# Tuning a nanobody against an Asgard TrmB-domain protein

The target was a TrmB N-terminal domain-containing transcription regulator from Asgard archaea: MSVKKEKRAQPCLVDLPETIIKSLDHGSCRCEFLECNYKVCPIFDFVFGLKCTHVNIYFYALQERRSIMDIANRVNKDRTTAVRLVQSMIKQGLITMEKEPLENGGIKNMYSAIPQEVLKDKLKETMENVEIAVDHLIKQDWTVVKVINPKA

The starting nanobody was: QVQLVESGGGLVQAGGSLRLSCAASGRTSGIFLMGWFRQAPGKEREFVAVVVTGDGRTDYAHSVKGRFTISRDNAKNTVYLQMNSLKPEDTAVYYCAVFQSDDSGRTLDYWGQGTQVTVSS

Backbone model:
């Protein structure tokens, strides 16, 4: 039958999310400071389980150390929410914290991202391991794959 | 500015050990992370190990985890890399790197000249 050939000529059994498909188009990654593109976030979510807000905080803290209010304003969240986000990122090893003395004698927490060189290498290693696992999966006969007990 | 002096490289047989050291001097205030990177011939520079100066947390490349140990001497601004169970694949130039926040809060990075590590089979 006459099906339009320019798009969706062959539907897939399982469609990839549109944002992942666009990220695989080789040069659409335009995540800039303050304007993180959706195309970058799905890659970080897939590889590291990071949501776009976390990715935004990482890039924002990469260039300069940031206060909690800087981060809160950047991601348009209240201070309490920003603290929670940052603490989870510290726990994941993506953000470091340093105490900075104030001129009036108080102390202020300042946050820096781990260097991009570290994270880039972990991305590369993770993707290499995923490729190995996928190759193993593809080579198996799926008609004999055992169902894993979800409560085990 | 920060000046880095690396030492401890050399030739070793597979299964052997080496210890690299890197001393940071000059304006060292604001260094928040120190580490080691390596570059084999014809390959891009890759992460090996880092230590966070504030709390001592460490991280390693998967390929060296369990064999290499990074440590730091706070008093001397010196970072060490203990490399055990060396493999020919570890052959590379090893670079020390430090990451610093300057007075305005900008993140700066400094790199050593590199020290050759060669692991023979």
């Amino acid at each position: 039958m006459s099906v339009k050939k320019e798009k969706r000529a062959q539907p897939c059994l399982v469609d990839l999310p549109e944002t992942i498909i666009k990220s695989l188009d080789h040069g659409s990654c335009r995540c800039e400071f303050l304007e993180c593109n959706y195309k970058v976030c799905p890659i970080f979510d897939f590889v590291f389980g990071l949501k776009c807000t976390h990715v935004n905080i990482y890039f924002y803290a990469l260039q300069e150390r940031r206060s909690i209010m800087d981060i809160a304003n950047r991601v348009n969240k209240d201070r309490t929410t920003a603290v929670r986000l940052v603490q989870s990122m510290i726990k994941q090893g993506l953000i470091t914290m340093e105490k900075e003395p104030l001129e009036n004698g108080g102390i202020k927490n300042m946050y820096s991202a781990i260097p991009q060189e570290v994270l880039k290498d972990k991305l590369k290693e993770t993707m290499e391991n995923v490729e190995i696992a996928v190759d193993h999966l593809i080579k198996q006969d799926w008609t004999v794959v055992k169902v894993i007990n979800p409560k085990a | 500015q920060v000046q880095l002096v690396e030492s401890g490289g050399g030739l070793v047989q597979a299964g052997g050990s080496l210890r690299l050291s890197c001393a940071a001097s000059g304006r060292t205030s604001g260094i928040f992370l120190m580490g080691w990177f390596r570059q084999a011939p014809g390959k891009e520079r890759e992460f090996v190990a880092v230590v966070v100066t504030g709390d001592g947390r460490t991280d390693y490349a998967h390929s060296v985890k369990g064999r290499f140990t990074i440590s730091r001497d706070n008093a001397k601004n010196t970072v060490y890399l203990q490399m055990n169970s060396l493999k020919p694949e570890d052959t590379a130039v090893y670079y020390c790197a430090v990451f610093q926040s300057d007075d305005s809060g900008r993140t700066l990075d400094y790199w050593g000249q590199g020290t050759q590590v060669t692991v023979s089979s």

Residues are numbered sequentially along each chain, without an antibody scheme. Every structure and binding outcome here was computed, not measured.

The binder's CDR1 and CDR2 loops lay against the target's strands around Thr96, Glu98 and Ser112. CDR3 followed the target's Gln63 to Arg65 and touched its Pro115, while the framework covered the target helix running from Glu117 to Glu125.

## CDR3 and its neighbours

Carrying Val50 to Ser, Arg106 to Asn and Thr107 to Gln, the first round's binder was predicted to bind far worse than the start. Originally, Val50 packed against target Val118, Arg106 lay against target Glu64, and Thr107 shared a backbone hydrogen bond with target Gln63. The variant had no reliable pose, leaving the cause unclear.

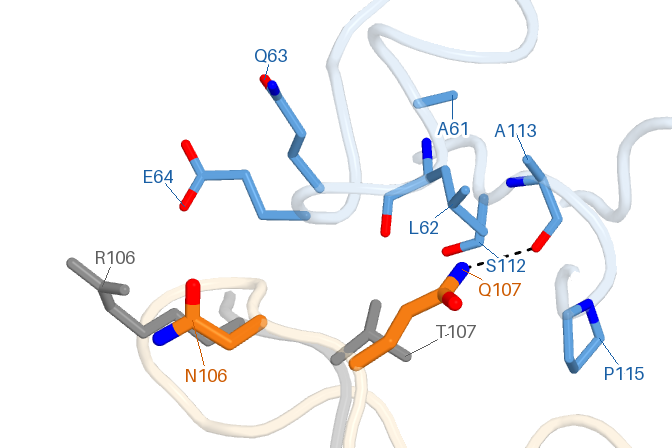
Thr107 to Gln and Arg106 to Asn near target Gln63 and Glu64, with old side chains gray, new ones orange and target residues blue. These views use one predicted model apiece and draw its polar contacts as dashes; the text goes by what most predictions agree on, which may be fewer bonds.

Round 2 tried Phe99 to Arg and Arg106 to Ile, and modelled binding fell sharply. Phe99 had rested on target Pro115, a nonpolar ring that suits an aromatic partner. Losing that pairing may have hurt, as may losing Arg106 beside the target's acidic Glu64, but the variant could not be placed with confidence.

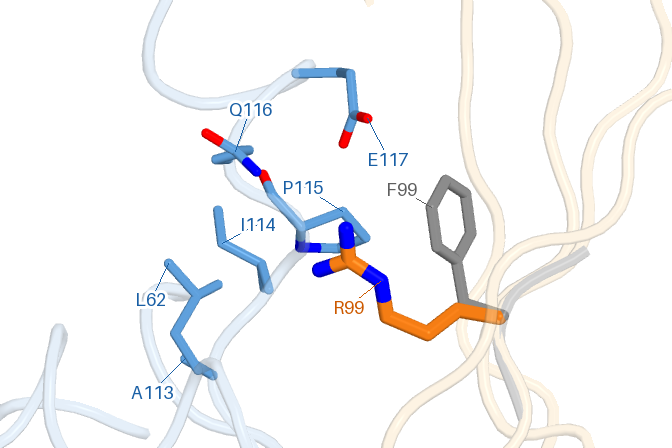
Phe99 to Arg, laid onto the earlier pose, near target Pro115 and Glu117.

## CDR2, CDR3 and the target's backbone

In round 3, Arg57 to Tyr with Thr107 to Gln appeared to improve predicted binding. Arg57's hydrogen bonds to the backbone of target Ile90 and Ile95 gave way to tyrosine packing on target Gly93. The longer Gln107 bonded to the target backbone at Ala113 instead of Gln63, and the binder's Phe47 gained a backbone hydrogen bond to target Asp121. Both substitutions were carried forward.

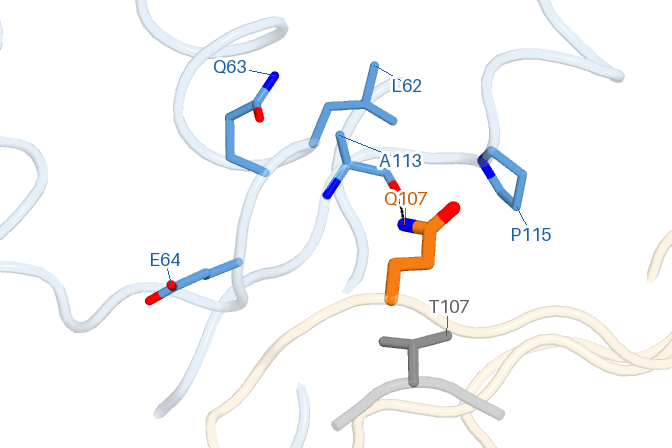
Thr107 to Gln near target Gln63, Ala113 and Pro115.

With Tyr57 to Arg, Asp102 to Gly and Asp109 to Thr, round 4's binder was predicted to beat the best design so far. Arg57 bonded to target Ile90's backbone again, while position 102 only grazed target Arg65 before and after. Thr109 removed a negative charge beside target Glu117, plausibly easing repulsion. All three were kept, though their separate effects were unknown.

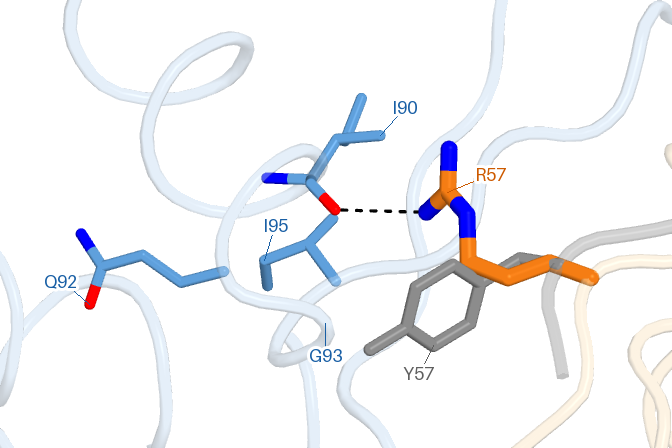
Tyr57 to Arg near target Ile90, Gln92 and Gly93.

Round 5 made only Val52 to Pro, and computed binding rose. Both side chains packed on target Thr96, so the benefit probably lay elsewhere. The binder's Asp55 now packed on target Met97 and bonded to it backbone to backbone, and Phe32 gained contact with target Glu98, although Arg57 lost its bond to target Ile90. Proline restricts the backbone and may have held CDR2 in a shape suited to the strand. This became the best design so far.

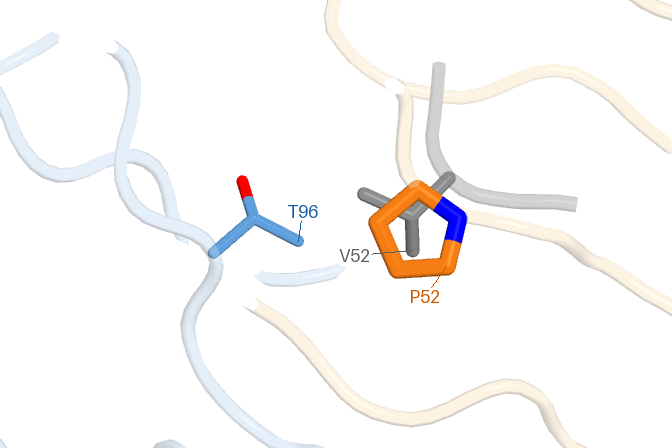
Val52 to Pro beside target Thr96.

## CDR1 and CDR2 along the strands

Phe32 to Arg, Pro52 to Tyr and Gly54 to Lys, in round 6, appeared to impair modelled binding severely. Arg32 kept phenylalanine's contacts with target Glu98 and Ser112, but swapped Pro115 packing for a hydrogen bond to Ala113's backbone. Lys54 bonded to target Met97's backbone, where glycine had bonded to Glu98. Tyr52 still touched target Thr96, yet Asp55's backbone bond disappeared, suggesting a poorer loop fit.

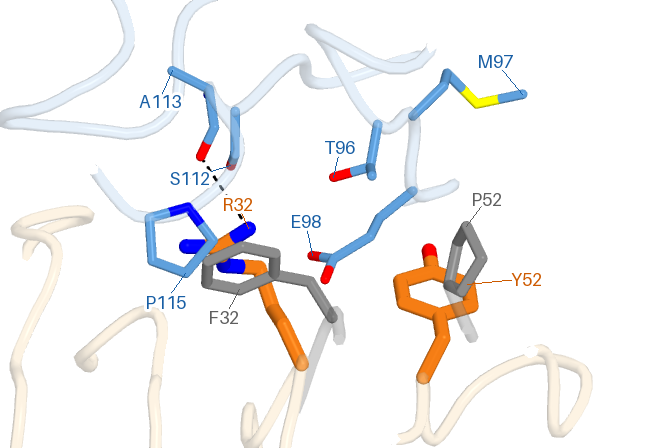
Phe32 to Arg and Pro52 to Tyr near target Thr96, Glu98 and Ser112.

Carrying Ile31 to Lys, Thr53 to Tyr and Asp59 to Tyr, round 7's binder was expected to bind much worse than the best design so far. Thr53's hydrogen bond to target Glu98 and Asp59's salt bridge with target Lys122 both vanished. The pose shifted, and Phe32 lost its packing. Lys31 engaged target Glu98 more closely and Tyr59 reached target Gly93, Ile114 and Val118, apparently without making up the difference.

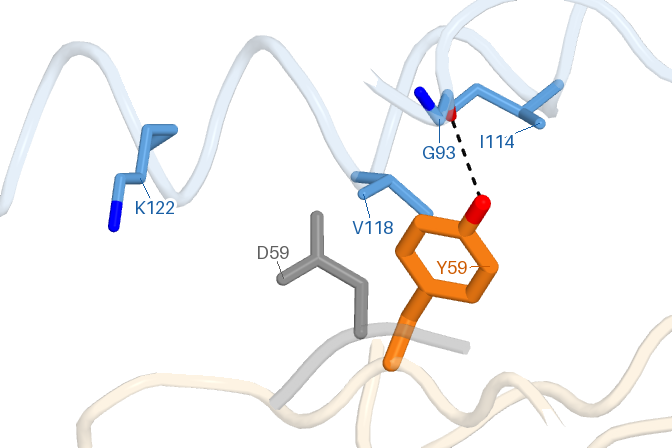
Asp59 to Tyr near target Gly93, Ile114, Val118 and Lys122.

Round 8 tested Arg57 to Tyr alone, and predicted binding went down. Arginine had been bonding to target Gln92's backbone and packing on Gln92 and Gly93, whereas tyrosine merely leaned on target Lys91. Carbonyls at a helix end make good partners for arginine, which may have outweighed the like charge of target Lys122 nearby. In hindsight, round 3's gain probably came from Gln107.

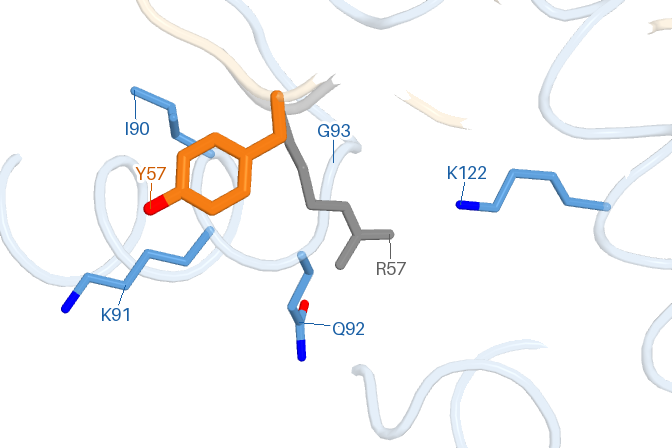
Arg57 to Tyr near target Lys91, Gln92, Gly93 and Lys122.

## Around the target's Pro115 and Gly93

Phe99 to Asp, in round 9, appeared to damage predicted binding badly. No dependable pose emerged, but the substitution removed the ring that had covered target Pro115 and probably put a negative charge near target Glu117.

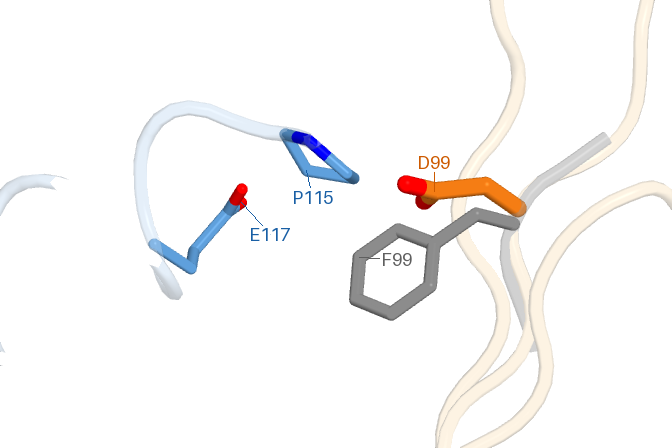
Phe99 to Asp, laid onto the earlier pose, near target Pro115 and Glu117.

With Pro52 to Val and Arg57 to Lys, round 10's binder was predicted to trail the best design so far. Val52 still met target Thr96, but Asp55 came away from target Met97, reversing round 5's change. Lys57 only brushed target Ile90 and lost the bond to Gln92, hinting that positive charge alone could not replace arginine's broad hydrogen-bonding tip.

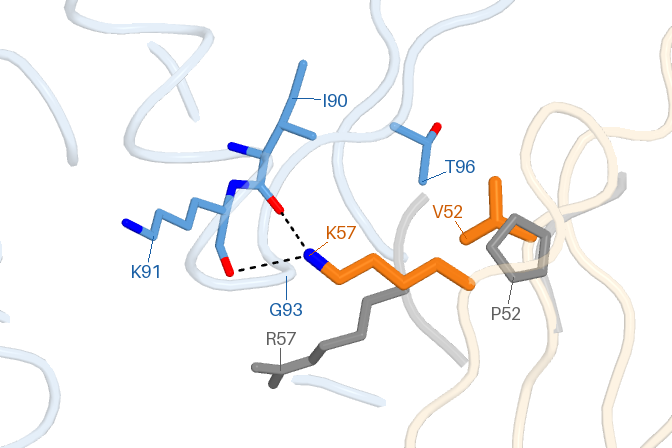
Arg57 to Lys and Pro52 to Val near target Ile90, Gly93 and Thr96, with the old binder laid onto the new pose.

After Gly56 to Pro and Arg57 to Tyr in round 11, computed binding dropped steeply. Gly56 had lightly touched target Ile90 and Ile95, while proline made no lasting contact. Tyr57 settled on target Ile90 without arginine's hydrogen bond, and Asp55 again left target Met97. The fall exceeded that for Tyr57 alone, so proline probably distorted a turn that needed glycine's freedom.

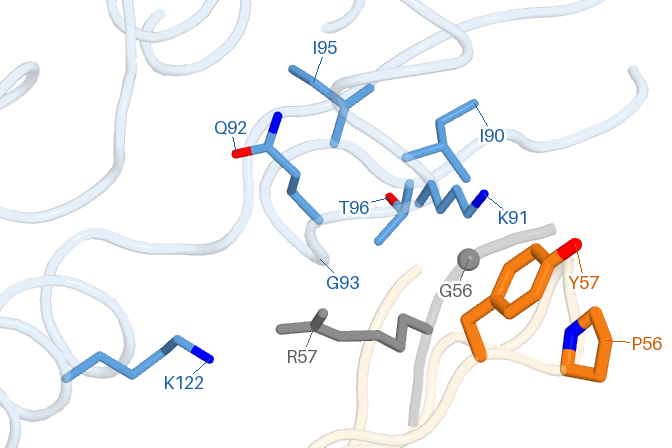
Arg57 to Tyr and Gly56 to Pro near target Ile90, Gln92 and Ile95.

Round 12's Phe32 to Pro, Asp59 to Lys and Gly105 to Ser appeared to weaken modelled binding greatly. The pose was too uncertain to show new contacts or single out a cause. Gly105 had bonded to target Arg65's backbone and Phe32 had spanned target Glu98, Ser112 and Pro115. Lys59 would also have turned the attraction to target Lys122 into repulsion.

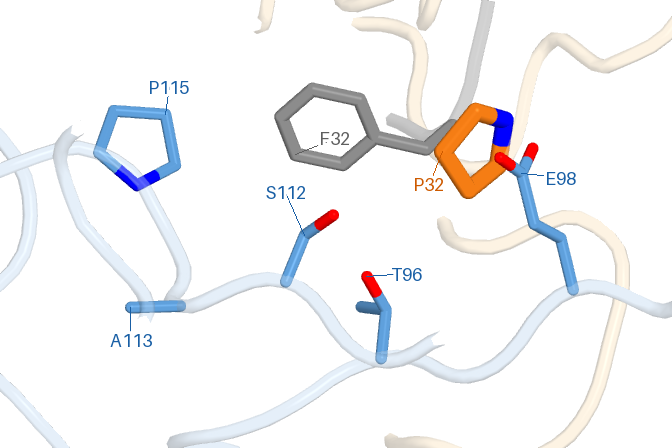
Phe32 to Pro near target Glu98, Ser112 and Pro115.

Carrying only Phe99 to Val, round 13's binder was predicted to bind worse than the best design so far. Valine still packed on target Pro115, but the binder's Phe32 no longer did. The loss was milder than with aspartate, suggesting that both nonpolar character and size mattered here.

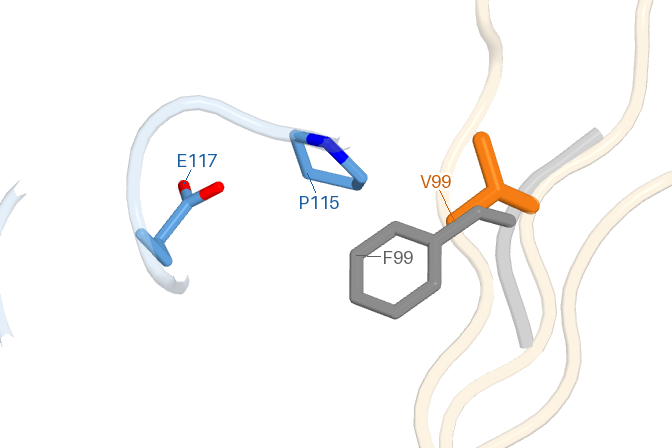
Phe99 to Val near target Pro115 and Glu117.

## The CDR loops, from the strands to Arg65

Round 14 combined Ile31 to Phe, Leu33 to Thr and Pro52 to Asn, and predicted binding plunged. Position 31 remained barely in touch with target Glu98. The smaller, more polar Thr33 kept leucine's contact with target Pro115 but lost Ile114. Asn52 stayed on target Thr96, yet Asp55 and Arg57 lost their bonds to the target backbone, so both loops may have contributed.

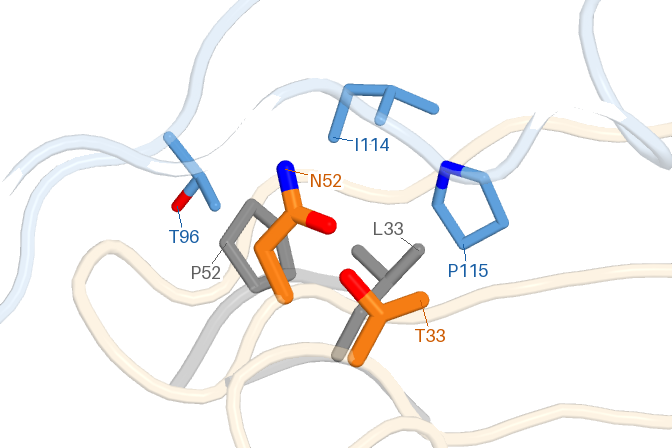
Leu33 to Thr and Pro52 to Asn near target Thr96, Ile114 and Pro115.

In round 15, Pro52 to Ser, Asp55 to Leu and Arg57 to Trp appeared to impair computed binding. Ser52 hardly reached target Thr96. Leu55 packed on target Ile90 and Met97, and Trp57 on target Gly93 and Ile114, but neither kept its predecessor's hydrogen bond. Extra nonpolar contact seemed a poor exchange.

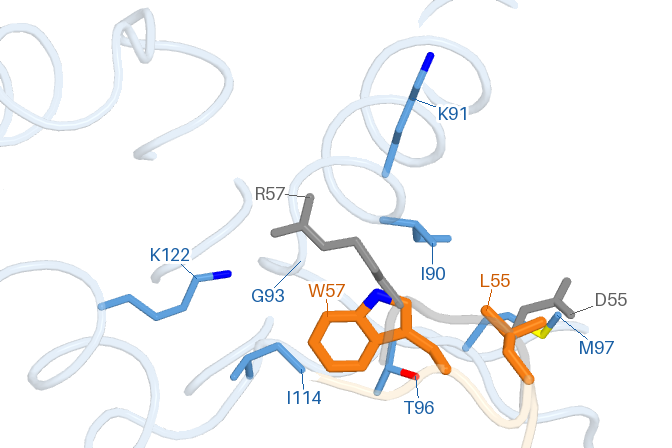
Arg57 to Trp and Asp55 to Leu near target Ile90, Gly93, Met97 and Ile114.

With Arg57 to Tyr, Gly105 to His and Arg106 to Asn, round 16's binder was expected to fall short of the best design so far. His105 kept the backbone bond to target Arg65 and added packing there, while position 106 stayed marginal near target Gln63. Tyr57 lay on target Ile90 and Lys91 without the bond to Gln92, and given round 8, it could explain the loss by itself.

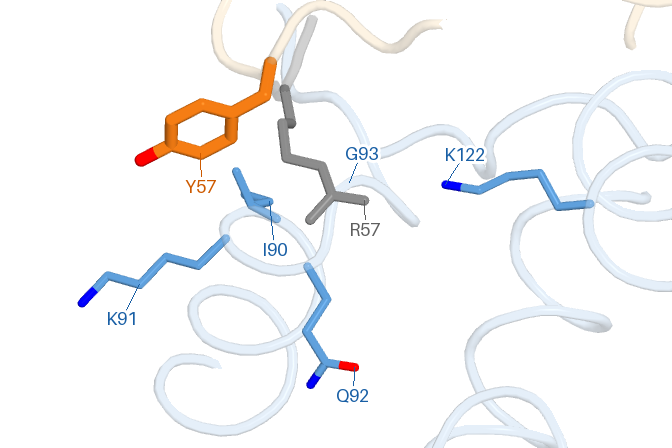
Arg57 to Tyr near target Ile90, Lys91 and Gln92.

After Gly105 to Tyr in round 17, modelled binding moved neither clearly up nor down. Tyrosine preserved the backbone bond to target Arg65, packed on target Arg65, Glu100 and Met110, and hydrogen-bonded to Glu100. Why these additions brought no gain was unclear, and the substitution was not kept.

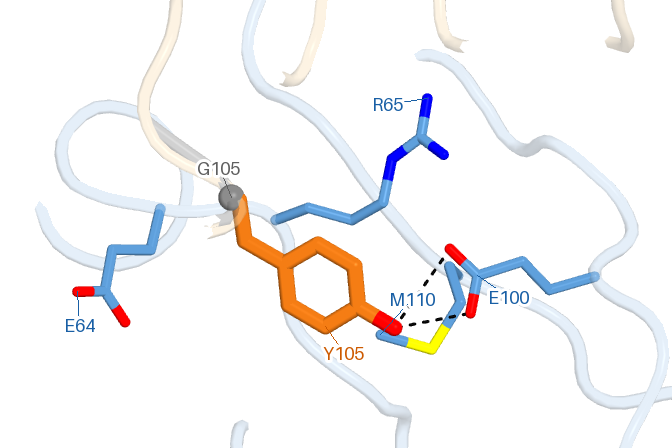
Gly105 to Tyr near target Arg65, Glu100 and Met110.

## What this target wants

The best design overall came from round 5 and carried Val52 to Pro, Asp102 to Gly, Thr107 to Gln and Asp109 to Thr. It had a confidently modelled interface and was predicted to bind far better than the start.

Its sequence was: QVQLVESGGGLVQAGGSLRLSCAASGRTSGIFLMGWFRQAPGKEREFVAVVPTGDGRTDYAHSVKGRFTISRDNAKNTVYLQMNSLKPEDTAVYYCAVFQSGDSGRQLTYWGQGTQVTVSS

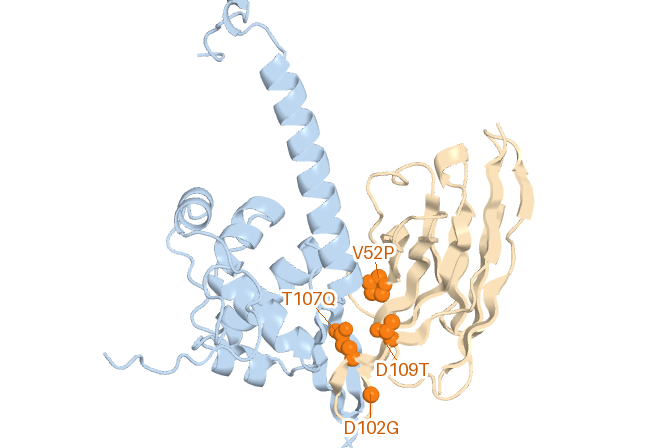
The final complex, with the target pale blue, the binder pale orange and side chains that differ from the start as orange spheres.

The predictions favored nonpolar cover for target Pro115, supplied by the binder's Phe32, Leu33 and Phe99. In CDR2, they favored proline at 52, apparently to set Asp55 against target Met97, and arginine at 57 to bond with the backbone near target Gln92. These preferences at 52, 57 and 99 each had support from single substitutions.

Combined changes pointed less firmly to glutamine at 107 for target Ala113's backbone, a neutral residue at 109 beside target Glu117, threonine at 53 for target Glu98, and aspartate at 59 for target Lys122. Framework residues Phe37, Phe47 and His62 rested on the target's helix but were never varied. Position 105 bonded through its backbone and tolerated tyrosine.

The predictions argued against a charged or small side chain at 99, proline at 56, and trading CDR2's backbone hydrogen bonds for extra bulk.